# An antibody against a YbjN domain, residue by residue

A histidine sat on one of the target's loops, just after a proline and an alanine, where both chains of the starting antibody reached it. Beside the loop, strands presented a tryptophan, a tyrosine and an isoleucine. The target was a YbjN domain-containing protein from Actinomycetes, and the binder was an antibody Fv.

Target sequence: MTEPLCATLIERYLCTRGRRYFRGQHDGEFFFVTDAHPQRLHVHLEISPAHPEVFAIRVAPACFFPAGDRALLARFADRWNTQRRGVTAIVHNSSDPQRIGVTAYKSQWIAGPVDFSEFAVFVDRAIGASIELFGELNRVAELPQTPPLMRDAG

Starting Fv: VH: QVQLVQSGAEVKKPGSSVKVSCKASGGTLRNSVVSWVRQAPGQGLEWMGRIIPISGKTNYAQKFQGRVTITADKSTSTAYMELSSLRSEDTAVYYCARLPPPEDGPFPGYGFDVWGQGTAVTVSS VL: DIQMTQSPSSLSASVGDRVTITCRASQSININLSWYQQKPGKAPKLLIYAAEYLESGVPSRFSGSGSGTDFTLTITSLQPEDFATYYCQQDYYYPLTFGQGTKVEIK

The two are predicted to dock like this:
């Protein structure tokens, strides 16, 4: 049984996993938090309005790193990405030039109807791989605490 | 490396139609989104619409809805854009451009990484 | 439609200058912003995608930043081949829209 990629499909996934979630700016955008030792991870599930055939998953910790860690984080991301472990580690700027972020990213191009159980496995695997990524990152870098007000610029 | 090769320049009368082709060379369009973008003389870039060749699904800018038809032939790796009821304001260079789907690896590309050379269309009486 | 407004519309600069071009979206487009370079008679060339990521083969003197509504393209040391017109483009909402362009001219 297959169905189109849509917001209802994502919401059904979240409900079947018992996730408490928040909607974003548009219909295809959902956020939730998962606790993974040793840190909480924020998960963003999105079907962009201009890319209705693309489903994207972004997972990040609540905190940012000092900009001075860029070389360390870049080397970690390069090693992780070379291993092709299901999600891509992305080192990126924040609105604060003294802070940088790391996001685990995965997307799927879905040009036709999708099976719910396959969709759910895809999401579960991406979240699991993201937990592995940040678990390994935590072993090579301490995750700093970021004041909440620093996160809303952007 | 994929290249996009477009059909040649055209001169058209008002009220007629033009059909521009865009053929992939050195690859295929099956795993791409193909857009059409035009540029009037001395002006900026204007997105007209797109097609997903594998499914045939299209989306058009509302300004062109009803006048533009975008199609693709998967067997020849060629996309087409037909614009009808031409007016002098449609005088422009018409580009095709592709957006590859995201893959595992580097951050997904949301930019048009390959462009055709452009097709000049002149609409004059 | 999302209006993309570039500033400045044109600028004059010398080789070696630092150039900054801004792009403002009329509402949030997250990071769904690309930068293109276009020379006369040529198709646009992708420089930056997803606000800050450099396309393969693009010199490191180009960089992008921003999210939400405000974005910048920076050229840290302008070279002779960089005199061109630059466009930003959003791909978050249909229709996809471009900025009006910024022409970078030799002083």
């Amino acid at each position: 049984m297959t169905e189109p990629l849509c917001a209802t499909l994502i919401e059904r996934y979240l409900c079947t996993r018992g996730r408490r979630y928040f909607r974003g700016q548009h219909d295809g955008e959902f956020f939730f938090v998962t606790d993974a030792h040793p840190q909480r991870l924020h998960v963003h599930l999105e079907i962009s309005p201009a890319h209705p055939e693309v489903f994207a998953i972004r997972v990040a910790p609540a905190c940012f790193f000092p900009a001075g860690d860029r070389a360390l984080l870049a080397r970690f991301a390069d090693r992780w990405n070379t291993q092709r472990r299901g999600v891509t580690a992305i080192v990126h700027n924040s609105s604060d030039p003294q802070r940088i972020g790391v996001t685990a990213y995965k997307s799927q191009w879905i040009a036709g109807p999708v099976d719910f159980s396959e969709f759910a496995v895809f999401v579960d695997r991406a979240i699991g791989a993201s937990i592995e990524l940040f678990g390994e990152l935590n072993r090579v870098a301490e995750l700093p605490q970021t004041p909440p007000l620093m996160r809303d610029a952007g | 490396q994929v290249q996009l090769v477009q059909s040649g320049a055209e001169v058209k009368k008002p009220g007629s139609s033009v059909k521009v082709s865009c053929k992939a060379s050195g690859g295929t369009l099956r795993n791409s989104v193909v857009s059409w973008v035009r540029q009037a003389p001395g002006q900026g870039l204007e997105w007209m619409g797109r097609i997903i060749p594998i499914s045939g699904k299209t989306n058009y800018a509302q300004k062109f809805q009803g006048r533009v038809t975008i199609t693709a032939d998967k067997s020849t790796s060629t996309a087409y854009m037909e614009l009808s009821s031409l007016r002098s304001e449609d005088t422009a260079v018409y580009y095709c451009a592709r957006l590859p789907p995201p893959e595992d690896g580097p951050f997904p590309g949301y930019g048009f990484d390959v462009w055709g050379q452009g097709t000049a269309v002149t609409v004059s009486s | 439609d999302i209006q993309m407004t570039q500033s400045p519309s044109s600028l004059s600069a010398s080789v070696g200058d630092r150039v900054t071009i801004t792009c403002r979206a009329s509402q949030s487009i997250n990071i769904n912003l690309s930068w293109y370079q276009q020379k006369p008679g040529k198709a646009p060339k992708l420089l930056i995608y997803a606000a800050e990521y450099l396309e393969s083969g693009v010199p490191s003197r180009f960089s992008g930043s921003g999210s939400g509504t405000d974005f910048t393209l920076t050229i840290t040391s302008l070279q002779p081949e960089d005199f061109a017109t630059y466009y930003c483009q959003q791909d978050y909402y249909y229709p996809l829209t471009f900025g009006q362009g910024t022409k970078v001219e030799i002083k």

All structures and binding effects here were computed, and it would take experiments to confirm them. Numbering runs sequentially along each chain. Each variant was built from, and compared with, the best design so far, called the template.

## The CDR3 loops

The first variant was light-chain Y92→F. The tyrosine lay against target H26 and S48, hydrogen-bonded to H26 and E46, and paired its backbone with that of A50. Computed binding went down sharply, and no reliable pose emerged. Phenylalanine lacks only the hydroxyl, which suggests that the tyrosine's polar tip helped anchor the antibody.

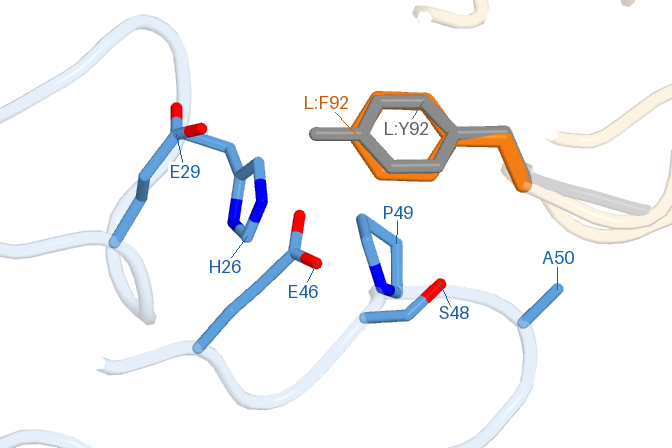
Light-chain Y92→F laid onto the template's pose near target H26, E46, S48 and A50, with the old side chain gray, the new one orange and the target's residues blue. These views use one predicted model apiece and draw its polar contacts as dashes; the text goes by what most predictions agree on, which may be fewer bonds.

Heavy-chain G105→S altered a CDR-H3 glycine whose backbone hydrogen-bonded to target T88. The variant ranked far worse and could not be placed with confidence. Glycine allows backbone angles that other residues resist, so even a small side chain may have distorted the loop.

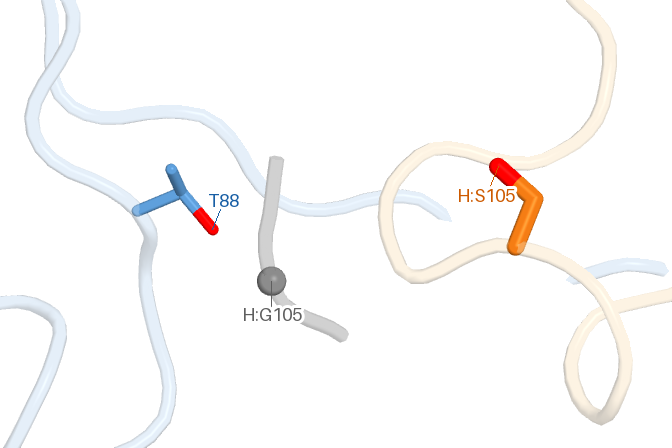
Heavy-chain G105→S laid onto the template's pose beside target T88.

Further along that loop, heavy-chain P108→A replaced a proline resting on target Y105. This variant was predicted to bind much worse, with its position left uncertain. Alanine probably gave up both the proline's fit against the aromatic ring and its stiffening of the backbone.

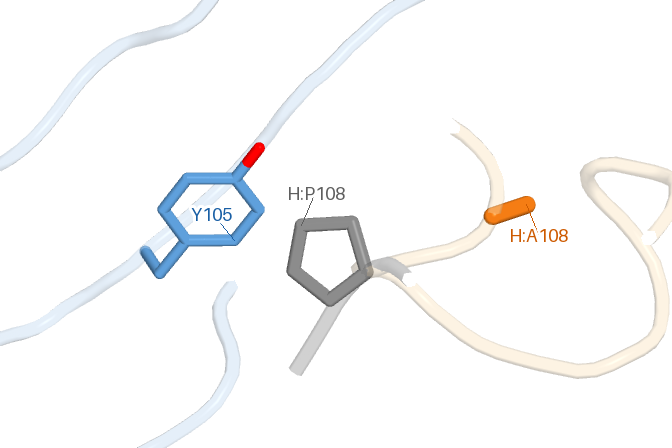
Heavy-chain P108→A laid onto the template's pose next to target Y105.

## CDR-H2 and the end of CDR-L3

Heavy-chain I52→Y put an aromatic ring where isoleucine had touched target E53 and W109. The result was inferior by the score. The antibody adopted a different pose, in which the tyrosine hydrogen-bonded to target Q25. The ring may have been too bulky for the original space.

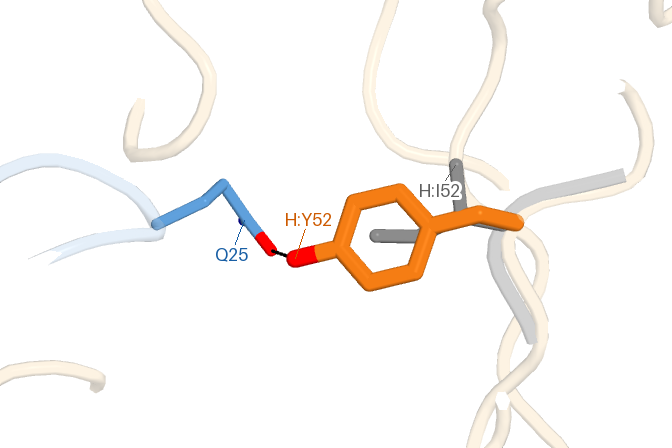
Heavy-chain I52→Y with target Q25, the old binder laid onto the new pose.

Light-chain L96→G removed a side chain that only grazed target A50. Computed binding fell steeply, and the model found no convincing arrangement. So faint a contact does not explain the loss; the leucine may have supported CDR-L3 or the junction between the antibody's chains.

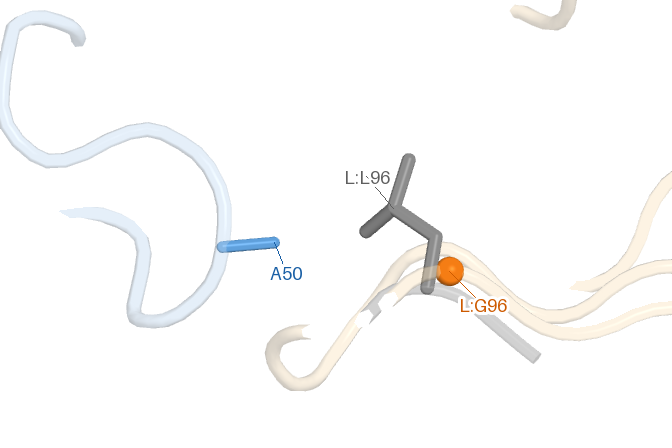
Light-chain L96→G and target A50.

In heavy-chain I54→S, a small polar residue replaced an isoleucine that leaned on target W109. The variant ranked about level with the template. Serine made no consistent contact with the target, so the isoleucine's hold on the tryptophan was apparently dispensable.

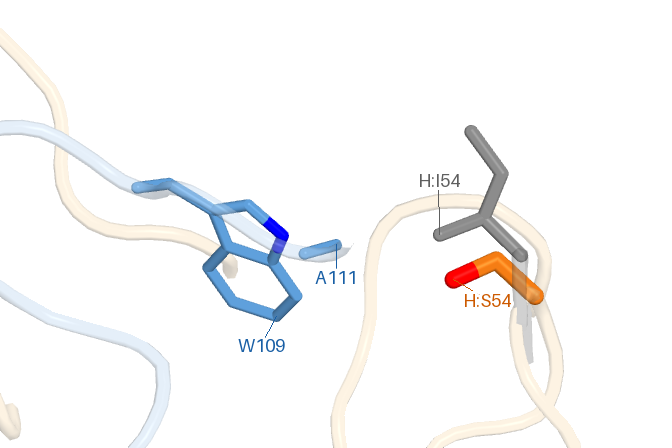
Heavy-chain I54→S near target W109 and A111.

## CDR-L3 along the histidine loop

Light-chain D91 sat against target H51 and hydrogen-bonded to it through both side chain and backbone. With D91→F, the antibody was predicted to bind far worse and had no dependable pose. Aspartate is a compact hydrogen-bond acceptor well suited to histidine, whereas phenylalanine likely crowded the spot and left the histidine without a side-chain partner.

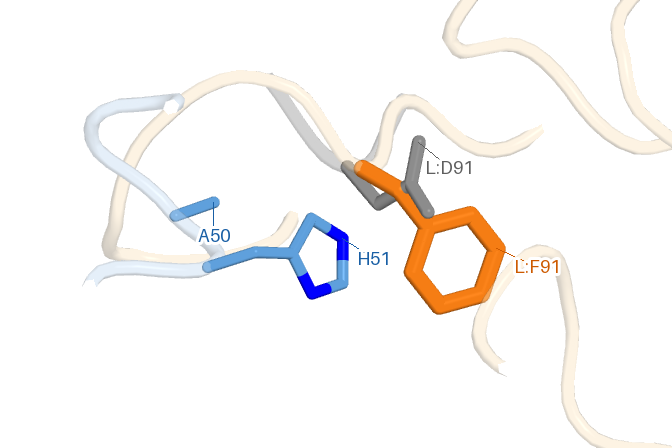
Light-chain D91→F laid onto the template's pose at target A50 and H51.

Light-chain Y93→K exchanged a ring lying on target P49 for a flexible, charged chain. It proved greatly inferior by the score, and its placement was unresolved. Aromatic faces stack well on proline, an interaction that lysine would struggle to reproduce.

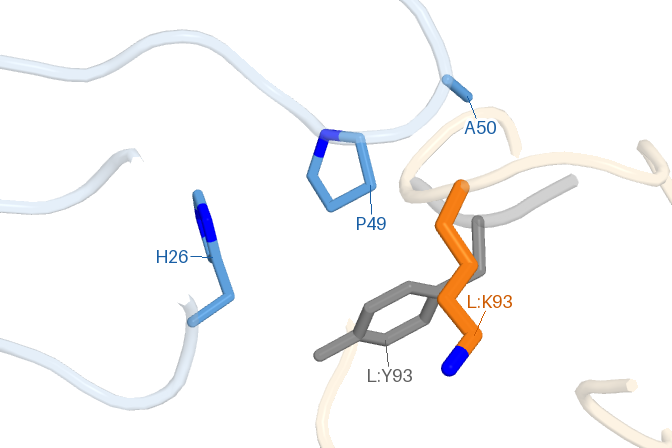
Light-chain Y93→K laid onto the template's pose near target H26, P49 and A50.

Next door, light-chain Y94→K replaced a tyrosine that touched target A50 and hydrogen-bonded to its backbone. Computed binding went down. Lysine kept the contact with A50 but lost the hydrogen bond. Light-chain Y53 gained a bond to the backbone of target V91, while target H51 lost its contact with heavy-chain Y110 and its bond to the backbone of light-chain D91. The ring at 94 may have helped keep the whole histidine loop seated.

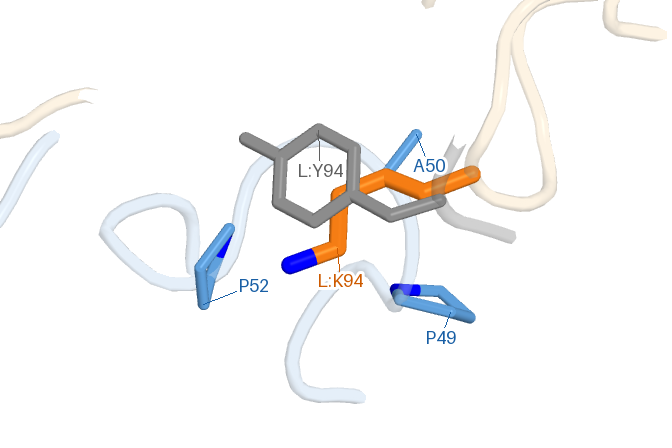
Light-chain Y94→K beside target P49, A50 and P52.

Light-chain Y93→I offered target P49 a branched hydrocarbon in place of the tyrosine ring. It ranked much worse, again without a trustworthy pose. Taken with the lysine variant, this suggested that hydrophobicity alone was not enough and that the tyrosine's shape or hydroxyl mattered.

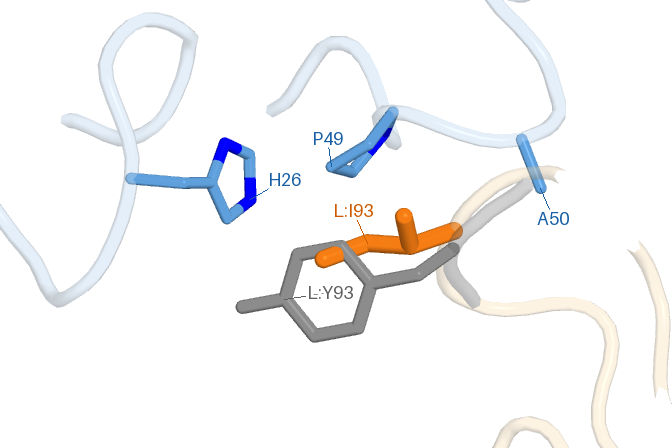
Light-chain Y93→I laid onto the template's pose near target H26, P49 and A50.

## Across the strands

Heavy-chain I52→N brought an amide to the position where isoleucine met target E53 and W109. This variant was predicted to bind better and became the template. Asparagine no longer touched W109, but it stayed against E53 and hydrogen-bonded to it. A compact donor probably suited the glutamate better than either a hydrocarbon or the much larger tyrosine.

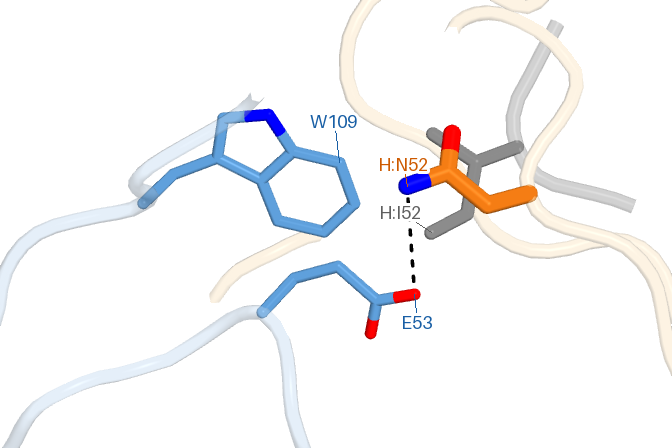
Heavy-chain I52→N with target E53 and W109.

In the new template, heavy-chain P101 rested against target W109. The substitution P101→M left computed binding essentially unchanged, and it was not kept. Methionine also reached W109, while heavy-chain P102 and Y110 lost touch with target V54. Either nonpolar side chain seemed adequate beside the tryptophan.

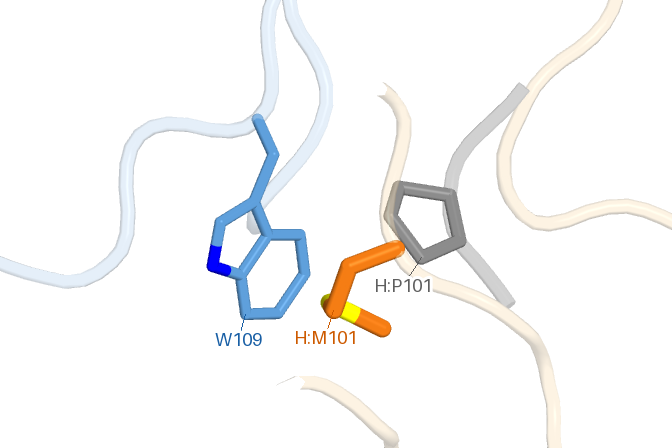
Heavy-chain P101→M against target W109.

Light-chain Y53→F took the hydroxyl off a CDR-L2 tyrosine that, in this template, only brushed target I90, V91 and H92. The variant was superior by the score and was carried forward, along with heavy-chain N52. Phenylalanine settled against I90, and neighboring light-chain E52 gained contact with target N93, including a hydrogen bond to its backbone. Without a hydroxyl to accommodate, the ring may have fitted the nonpolar isoleucine more closely.

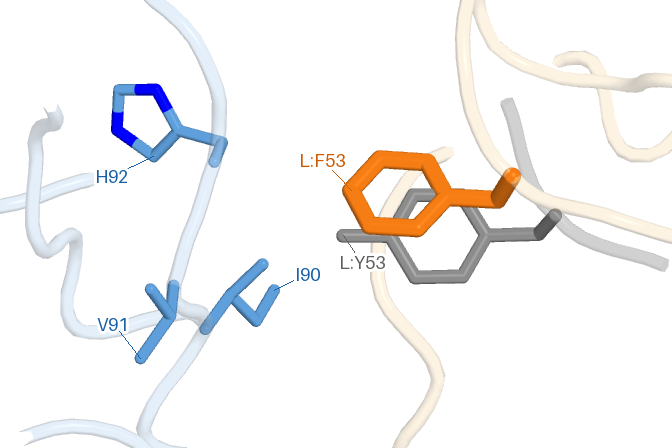
Light-chain Y53→F near target I90, V91 and H92.

## Around target A50, H51 and E53

Light-chain Y94→W enlarged the ring that touched target A50 and bonded to its backbone. The ranking hardly moved, so the template stayed. Tryptophan preserved both interactions and also reached target P52; elsewhere, heavy-chain I54 met target A111 and heavy-chain L99 closed in on target H51. The extra contacts brought no clear gain. Set beside the lysine variant, this pointed to an aromatic hydrogen-bond donor as the useful feature.

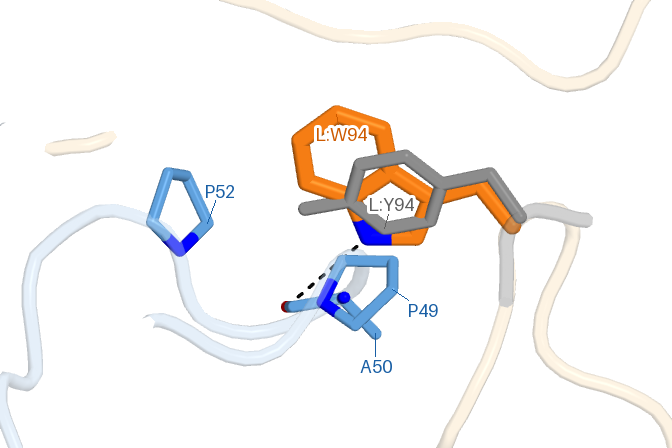
Light-chain Y94→W beside target P49, A50 and P52.

Heavy-chain L99→D placed a charge at the base of CDR-H3, where leucine had only skimmed target H51. Computed binding dropped a long way, and no pose could be assigned with confidence. The slight original contact does not account for this, but a carboxylate in a sheltered position could have been costly to bury or could have unsettled the loop.

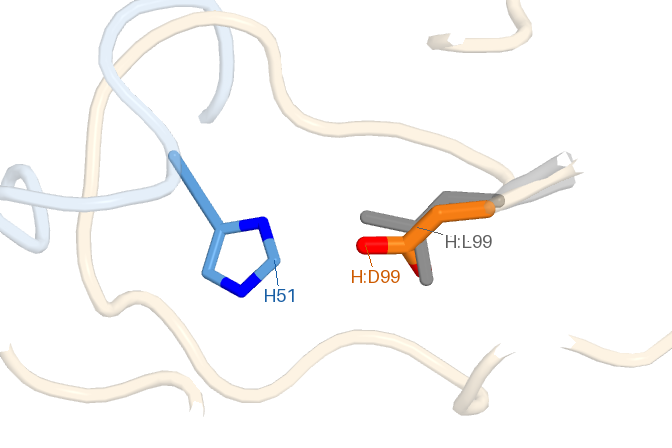
Heavy-chain L99→D laid onto the template's pose near target H51.

Heavy-chain R50→H shortened an arginine that formed a salt bridge with target E53. The variant ranked worse. Histidine made only a glancing contact with target A50. Heavy-chain S55 picked up a hydrogen bond to E53, but heavy-chain N31 lost its bond to target W109. Shorter and mostly uncharged, histidine probably could not replace the arginine as the glutamate's partner.

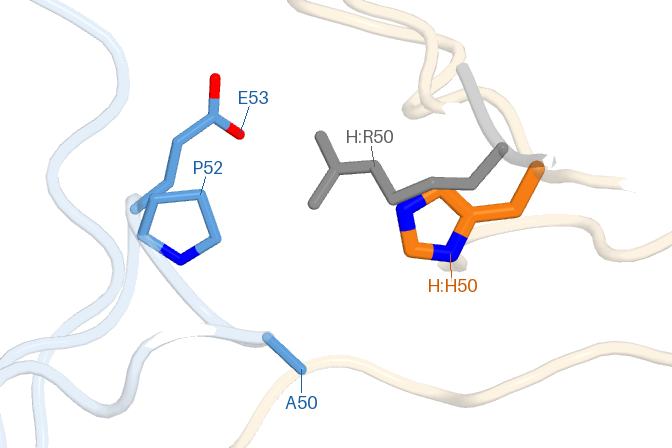
Heavy-chain R50→H with target A50, P52 and E53.

## The interface as a whole

The best design carried heavy-chain I52→N and light-chain Y53→F. It was predicted to bind far better than the starting antibody, and its interface was modelled with confidence.

Final Fv: VH: QVQLVQSGAEVKKPGSSVKVSCKASGGTLRNSVVSWVRQAPGQGLEWMGRINPISGKTNYAQKFQGRVTITADKSTSTAYMELSSLRSEDTAVYYCARLPPPEDGPFPGYGFDVWGQGTAVTVSS VL: DIQMTQSPSSLSASVGDRVTITCRASQSININLSWYQQKPGKAPKLLIYAAEFLESGVPSRFSGSGSGTDFTLTITSLQPEDFATYYCQQDYYYPLTFGQGTKVEIK

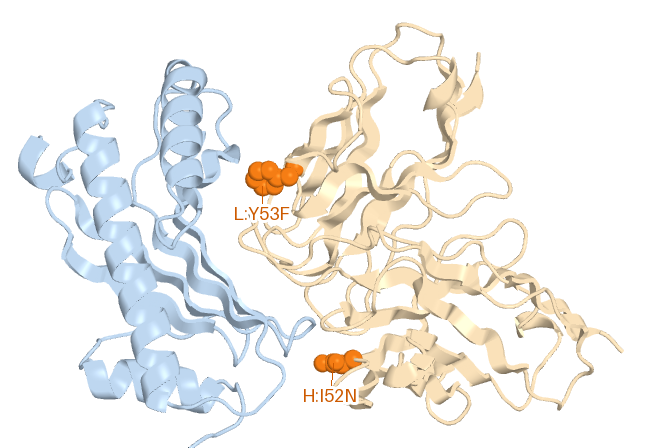
The final complex, with the target pale blue, the binder pale orange and the side chains that differ from the start shown as orange spheres.

The predictions favored a closely matched CDR-L3 along the target's histidine loop: light-chain D91 bonding to target H51, light-chain Y92 keeping its hydroxyl for target H26 and E46, and light-chain Y93 covering target P49. Light-chain position 94 called for an aromatic donor to the backbone of target A50, either tyrosine or tryptophan.

At target E53, they favored the positive charge of heavy-chain R50 together with a small donor, asparagine, at heavy-chain 52. The nonpolar patch at target I90 and Y105 was best served by rings: light-chain F53 and heavy-chain F107 and P108, though F107 was never varied. Around target W109 there was more latitude, with heavy-chain 54 accepting serine and 101 accepting methionine.

The predictions argued against bulky rings at heavy-chain 52 or light-chain 91, lysine in place of light-chain Y93 or Y94, and isoleucine in place of light-chain Y93. They also favored keeping heavy-chain G105 and the leucines at heavy-chain 99 and light-chain 96, which appeared to matter far more than their small share of the interface suggested.